# Shaping a nanobody against SigS

The target is the RNA polymerase sigma factor SigS from Staphylococcus aureus.

Target sequence: MKFNDVYNKHHKIIHHLLKKYNISYNYDEYYQLLLIKMWQLSQIYKPSSNQSLSSFLFMRLNFYLIDLFRQQKRLNDIILCENHSPILTEQPTYFNEYDLRLQDVCALLNHRERQWLMLYLEGYKQYEIADIMSLSTSTIKLIKASVKRKCQRFFK

Starting nanobody, numbered sequentially rather than by an antibody scheme: QWQLVESGGGLVQAGGSLRLSCTASGFTLSTYTVGWYRQTAGNEREWVAAIFRNGDTVYADSVKGRFTISRDNAKNTVYLQMNSLKPEDTAVYYCAAIRITGRGALLYRLYWGQGTPVTVSS

All structures here are computed, and the effects on binding are estimates that no experiment has tested.

## CDR2 and the tip of CDR3

The first step is V58I, in the binder's CDR2, and predicted binding is essentially unchanged. Isoleucine adds one carbon to a branched hydrophobic side chain, but neither version of the nanobody settles into a reliable position on the target, so there are no contacts to compare. The starting design remains the baseline.

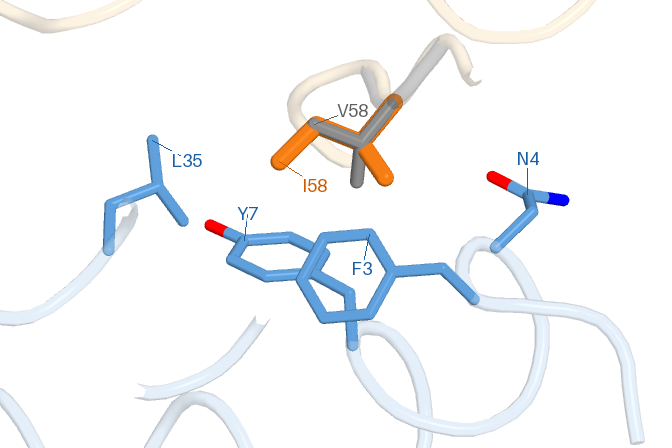
V58I near target F3, N4, Y7 and L35, with the old side chain gray, the new one orange and the target's residues blue. The close-ups each come from a single predicted structure, whose polar contacts are dashed; the discussion ignores those that don't recur across predictions.

Next comes A105P in CDR3, and the modelled interaction gets stronger. The binder now has a defined pose, with the proline resting against target L121. Proline restricts the backbone and offers a small nonpolar ring, so it may both steady the loop and suit the neighboring leucine. This substitution enters the baseline.

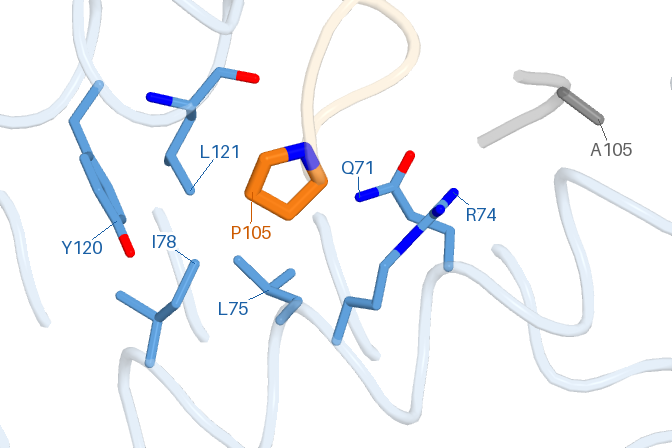
A105P with target Q71, L75, Y120 and L121.

G104D, one residue earlier in the loop, is disfavored by the calculation. The glycine only grazes target Q71, L121 and G123, and with aspartate the binder's placement becomes uncertain. A carboxylate may be hard to accommodate so near a leucine and the acidic target E122, though no reliable structure confirms this. The baseline keeps glycine.

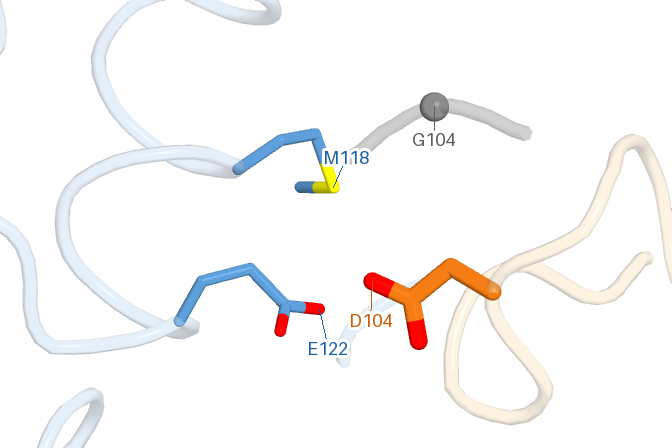
G104D with target M118 and E122.

## CDR1 and the middle of CDR3

With T33V in CDR1, predicted binding is reduced. The binder's threonine lies against target I36, which would seem a fine partner for valine, yet the variant has no well-defined pose. The two side chains are nearly the same shape, so the hydroxyl presumably matters, but the contacts do not show how.

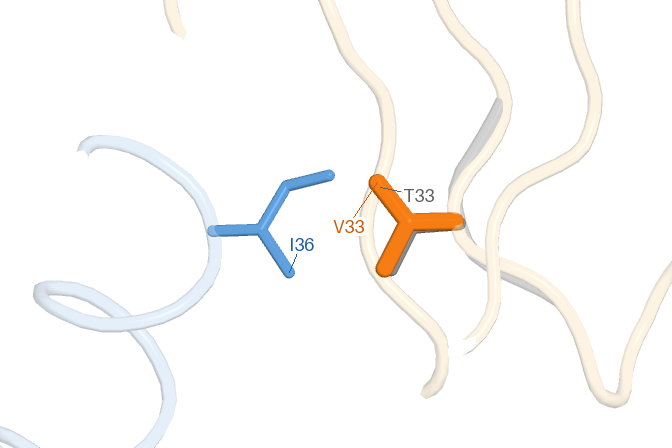
T33V beside target I36.

Back in CDR3, L106N probably weakens the modelled interaction. The leucine sits against target L102 and L121, whereas asparagine finds no lasting partner. The binder shifts: its W2 meets target P86, its R53 touches target F95 and forms a salt bridge with target D99, and its L107 leaves target L68. The new contacts apparently fail to repay the loss of a hydrophobic side chain between two leucines, and the substitution is dropped.

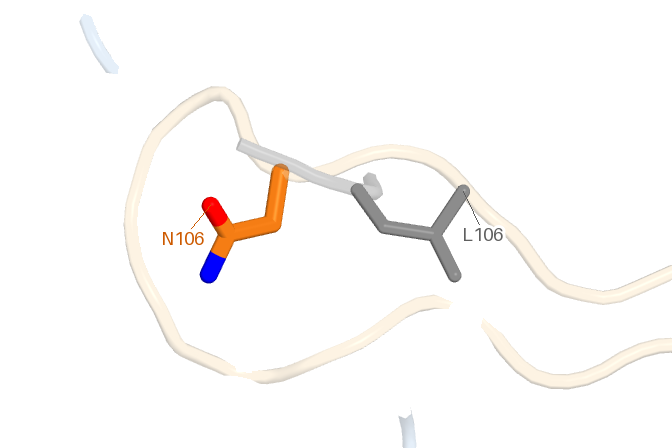
L106N, with no target residue near enough to be drawn.

The next step, G104E in CDR3, reduces predicted binding. Glycine's light contacts with target Q71, L121 and G123 give way to a complex with no dependable arrangement. Glutamate reaches farther than aspartate and fares similarly, which suggests that negative charge, or this much bulk, is unwelcome here.

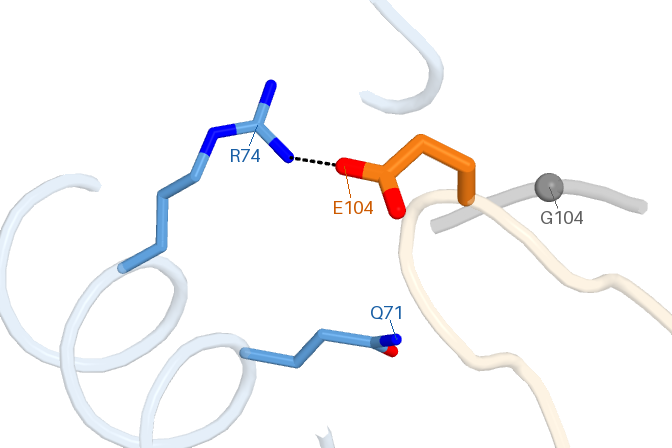
G104E with target Q71 and R74.

V34H in CDR1 is strongly disfavored by the calculation. Valine only brushes target Q32, too little contact to explain why the pose dissolves with histidine. In antibody domains this side chain usually points into the core, so a larger, polar ring may disturb the support beneath CDR1.

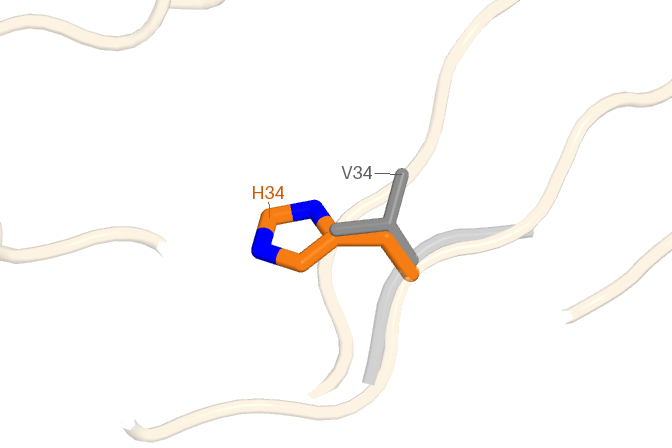
V34H, shown without target residues because none lies close enough.

Putting tyrosine into CDR3 with L106Y leaves predicted binding about where it was. The leucine's contacts with target L102 and L121 are exchanged for ring contacts with target L88, P92 and F95. The pose shifts, and binder Q1 now hydrogen-bonds to target E90 while binder W2 lies against target I87 and E90. This looks like an even trade between two hydrophobic surfaces, and the baseline retains leucine.

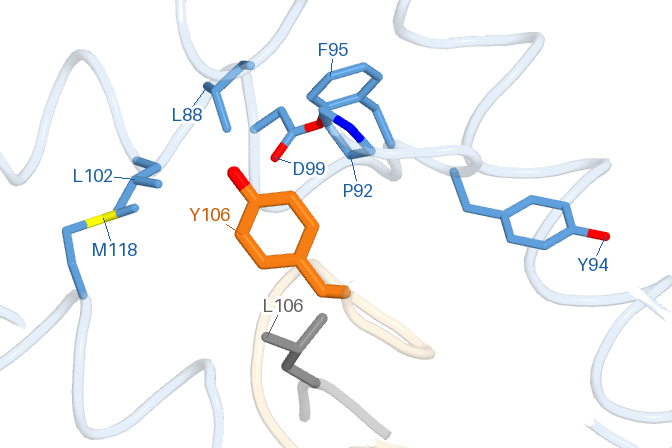
L106Y with target L88, P92, F95 and L102.

At the neighboring position, L107Y makes the modelled interaction weaker. The binder's leucine contacts target L68 and Q71, and with tyrosine the nanobody cannot be placed reliably. A longer, rigid ring with a polar tip may fit this helical surface less well than leucine does.

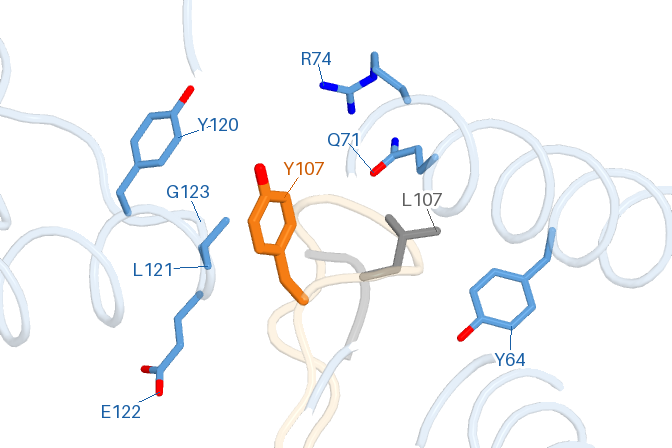
L107Y with target Y64, Q71, L121 and E122.

## Aromatic side chains in CDR2 and CDR3

F52G, in CDR2, sharply reduces predicted binding. The phenylalanine nestles against target F3, I36 and W39, a hydrophobic, partly aromatic patch well matched to a phenyl ring. Glycine has no side chain to cover it and also loosens the backbone. The variant has no settled pose, which is consistent with binder F52 serving as an anchor.

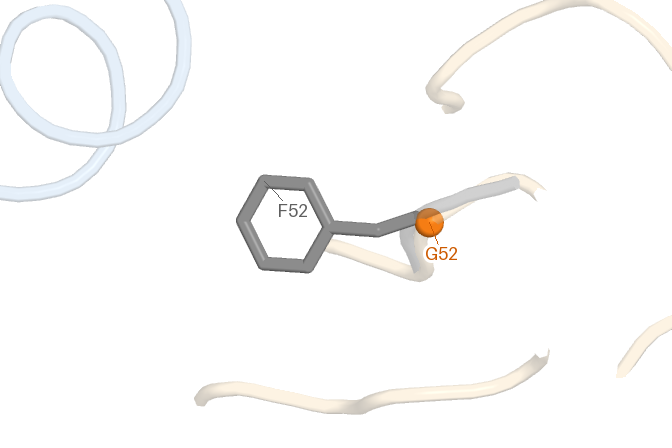
F52G, with no target residue within drawing distance.

The CDR3 substitution Y108I is probably disfavored. Tyrosine contacts target L33 and L68, while isoleucine keeps L33 and meets target F95 in a shifted pose. Binder W2 reaches target Q103, binder R45 forms a salt bridge with target E29, and the backbone of binder R103 hydrogen-bonds to target Y124. However, binder L107 loses target L68 and Q71. The ring may help hold CDR3 against that helix, and the baseline still carries only A105P.

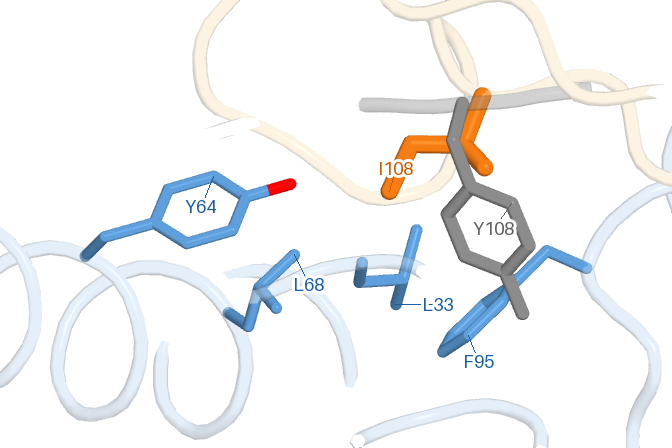
Y108I with target L33, Y64, L68 and F95.

## CDR3 along the target's helices

With G104S, near the tip of CDR3, the modelled interaction gets much stronger. Where glycine only skims the surface, serine makes a hydrogen bond to target Q71. The pose shifts, bringing binder P105 against target Y64, binder F52 against target L35, and binder R103 into a salt bridge with target E122. Binder L107 gives up target L68 and Q71, so those contacts are evidently dispensable in this arrangement.

Set beside aspartate and glutamate, serine suggests that the position suits a small, neutral hydrogen-bonding group, although the wider rearrangement may supply much of the gain. G104S joins A105P in the baseline.

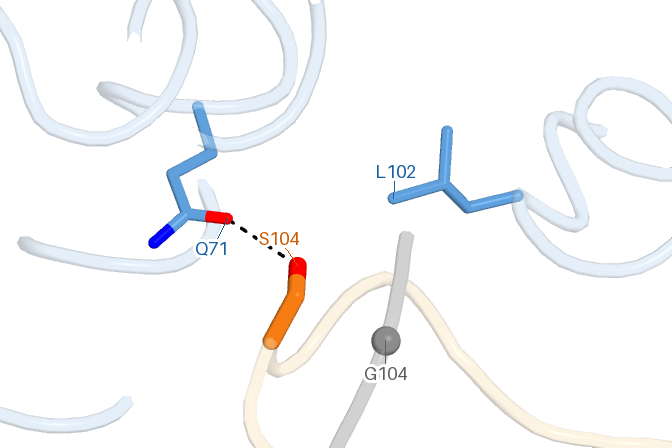
G104S with target Q71 and L102.

Toward the end of CDR3, L110Y makes no appreciable difference to predicted binding. Leucine already lies against target E29 and R101, and tyrosine keeps that packing while hydrogen-bonding to both. Target Q32 gains hydrogen bonds with binder Y37 and the backbone of binder T33, and binder R53 meets target W39, but binder Y108 loses its packing against target R101. Exposed hydrogen bonds often just replace bonds to water, which may explain why the additions bring no net benefit. Leucine stays.

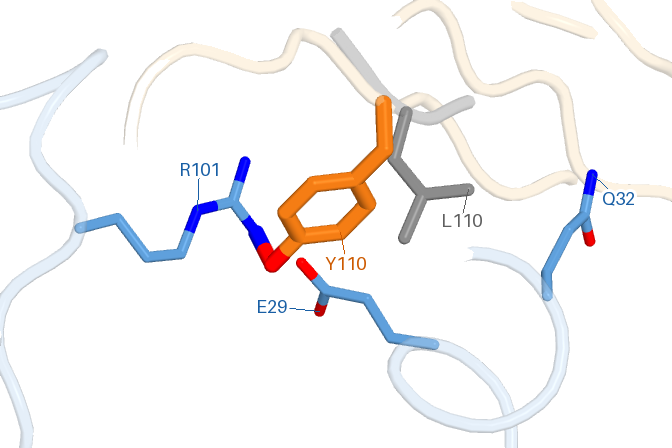
L110Y with target E29, Q32 and R101.

L106Y is now tried on the serine-containing baseline, and predicted binding is greatly reduced. In this pose the binder's leucine is surrounded by target L68, Q71, Q72, L75 and L102, and its backbone hydrogen-bonds to that of L102. Tyrosine instead lies against target Y64, D67 and Q71, with a hydrogen bond to D67.

Nearby, the backbone of binder P105 bonds to target Y64, binder L107 reaches target L121, and binder Y108 bonds to the backbone of target F95. Lost are the contacts of binder F52 with target L35 and binder I98 with target Q32, along with the salt bridge from binder R103 to target E122. A substitution that was neutral earlier is thus costly here, probably because leucine now occupies a snug site that the ring cannot enter.

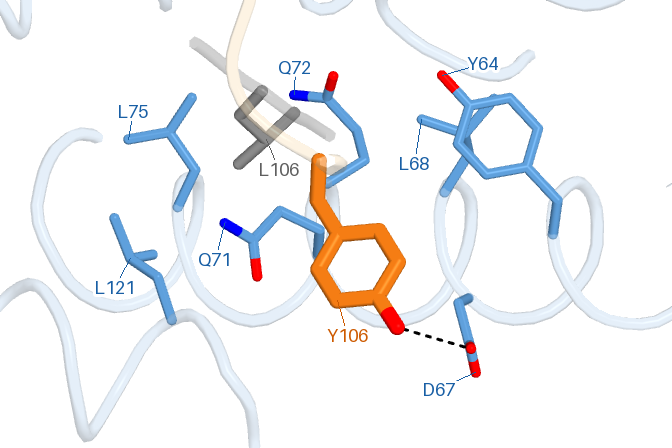
L106Y with target Y64, D67, L68, Q71, Q72 and L75.

## The CDR2 patch and the CDR3 patch

R53D reverses a charge in CDR2 and is favored by the calculation. Arginine has no consistent partner on the target, and aspartate makes only a glancing contact with target W39. Some packing even disappears: binder F52 with target L35, binder I100 with target I36, and binder Y108 with target R101. The contacts do not explain the gain, which might come from altered electrostatics or loop conformation. R53D is carried into the baseline.

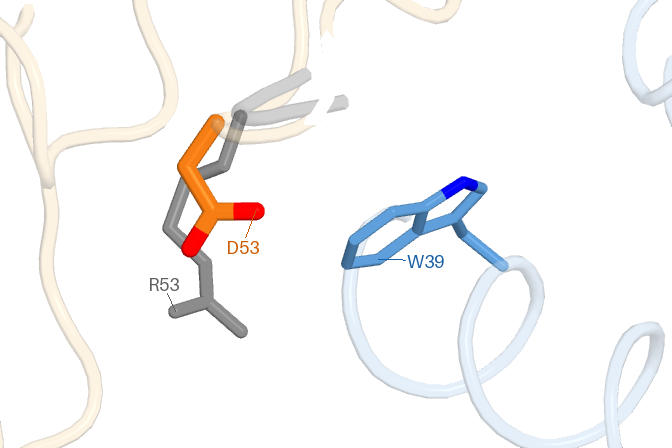
R53D beside target W39.

Removing a hydroxyl from CDR3 with Y108F weakens the modelled interaction. The tyrosine now hydrogen-bonds to target E29 and R101 while its ring rests against target E29 and L33. Phenylalanine keeps L33, loses those bonds and contacts target F95 and D99. Binder L106 also trades target L102 for F95. New hydrogen bonds from binder Y37 to the backbone of target D28, and from the backbone of binder A96 to target Q32, seem not to compensate. The hydroxyl likely secures the ring beside the charged pair, and tyrosine is retained.

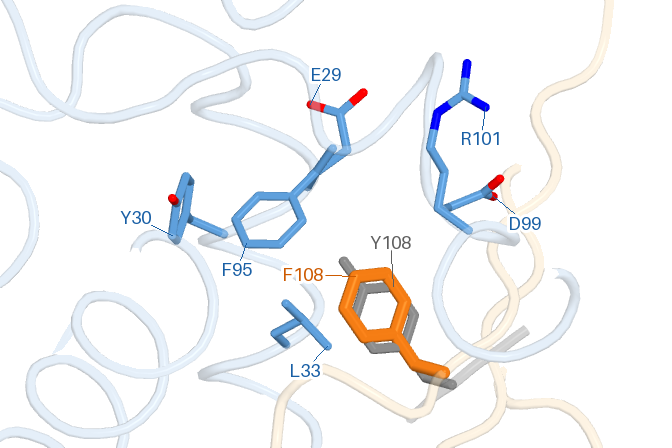
Y108F with target E29, L33, F95, D99 and R101.

V58A shortens a CDR2 side chain, and predicted binding is reduced. Valine covers target F3, N4 and Y7, whereas alanine reaches only F3 and Y7. The backbone of binder Y59 loses its hydrogen bond to target N4, and binder L106 loses target L68. In exchange, binder Y37 bonds to the backbone of target D28, binder F52 regains target L35, and binder D56 touches target F3. Valine's bulk appears to help seat CDR2 on the target's first helix. Isoleucine's earlier neutrality is compatible with this, though it was tried before there was a defined pose.

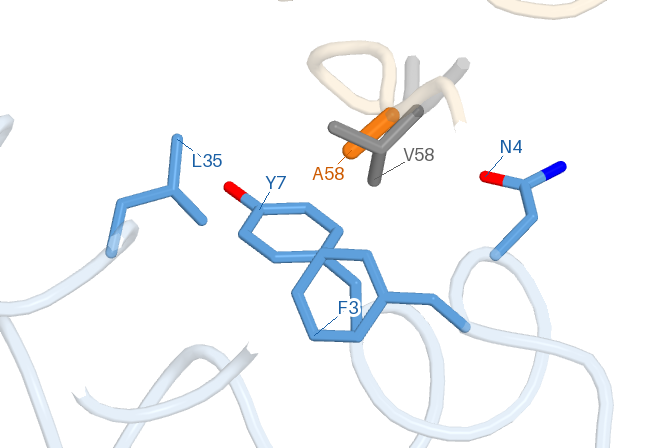
V58A with target F3, N4, Y7 and L35.

The calculation strongly disfavors L106W in CDR3. Tryptophan keeps the leucine's contacts with target L68 and Q71 but abandons target Q72, L75 and L102 for Y64, D67 and E122. Binder S104 loses its hydrogen bond to target Q71, and binder P105 parts from target Y64. There are gains elsewhere, with binder R45 against target F95, binder I100 against target I36, and binder K64 hydrogen-bonded to target N8. Like tyrosine on the serine-containing loop, the indole seems too large for the leucine's site, and the baseline stands.

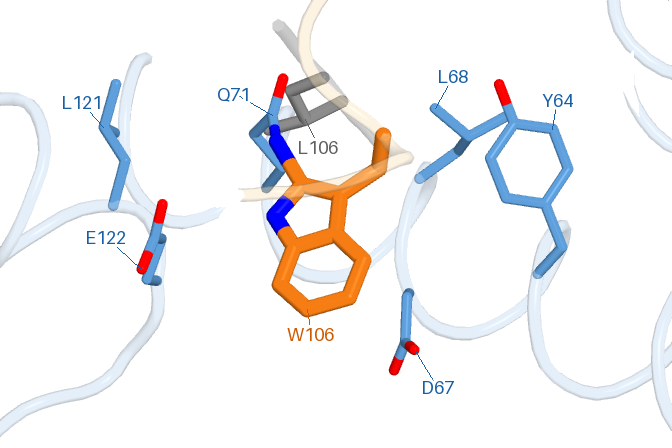
L106W with target Y64, D67, L68, Q71 and E122.

## The interface as a whole

The best design carries R53D, G104S and A105P. Its predicted binding is greatly improved over the start, and its modelled interface is well defined.

Final sequence: QWQLVESGGGLVQAGGSLRLSCTASGFTLSTYTVGWYRQTAGNEREWVAAIFDNGDTVYADSVKGRFTISRDNAKNTVYLQMNSLKPEDTAVYYCAAIRITGRSPLLYRLYWGQGTPVTVSS

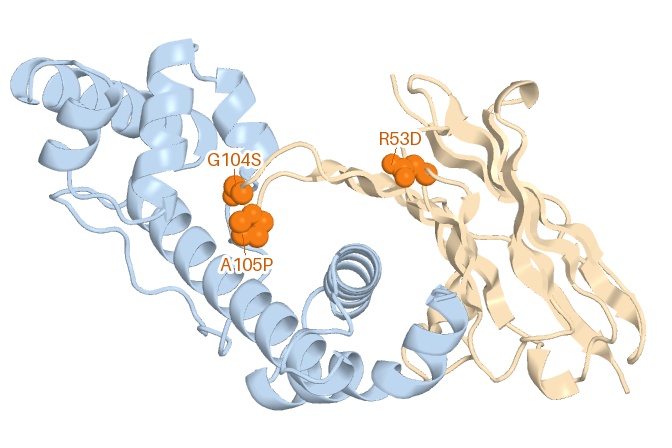
The final complex, with the target pale blue, the binder pale orange and the side chains changed by R53D, G104S and A105P as orange spheres.

The predictions favor a binder that covers two largely helical, hydrophobic patches on SigS. On one, CDR2 supplies an aromatic F52 against target F3, I36 and W39, and a branched V58 against target F3, N4 and Y7. Binder T33 adjoins target I36, while binder D56 and the backbone of binder Y59 hydrogen-bond to target W39 and N4, respectively. Aspartate is preferred to arginine at binder position 53, for reasons that remain unclear.

On the other patch, the favored CDR3 has a small, neutral serine at 104 bonded to target Q71, a proline at 105 against target Y64, D67, L68 and Q71, and a leucine at 106 among target L68, L75 and L102. Between the patches, binder position 108 does best with tyrosine, whose ring meets target L33 and whose hydroxyl engages target E29 and R101. The framework also takes part, with binder Y37, R45 and W112 around target D28 and binder W47 against target Y7, Y31 and L35, although no step tests those positions.

The calculations argue against acidic residues at binder position 104, large aromatics at 106 in the final pose, and probably a small polar residue there too. They also disfavor stripping the ring from 52, shortening 58 or removing the hydroxyl from 108. On the earlier baseline, valine at 33, histidine at 34 and tyrosine at 107 reduce predicted binding as well. Extra contacts alone are a poor guide for this target: the predictions favor side chains that fit their own site while leaving the neighboring anchors in place.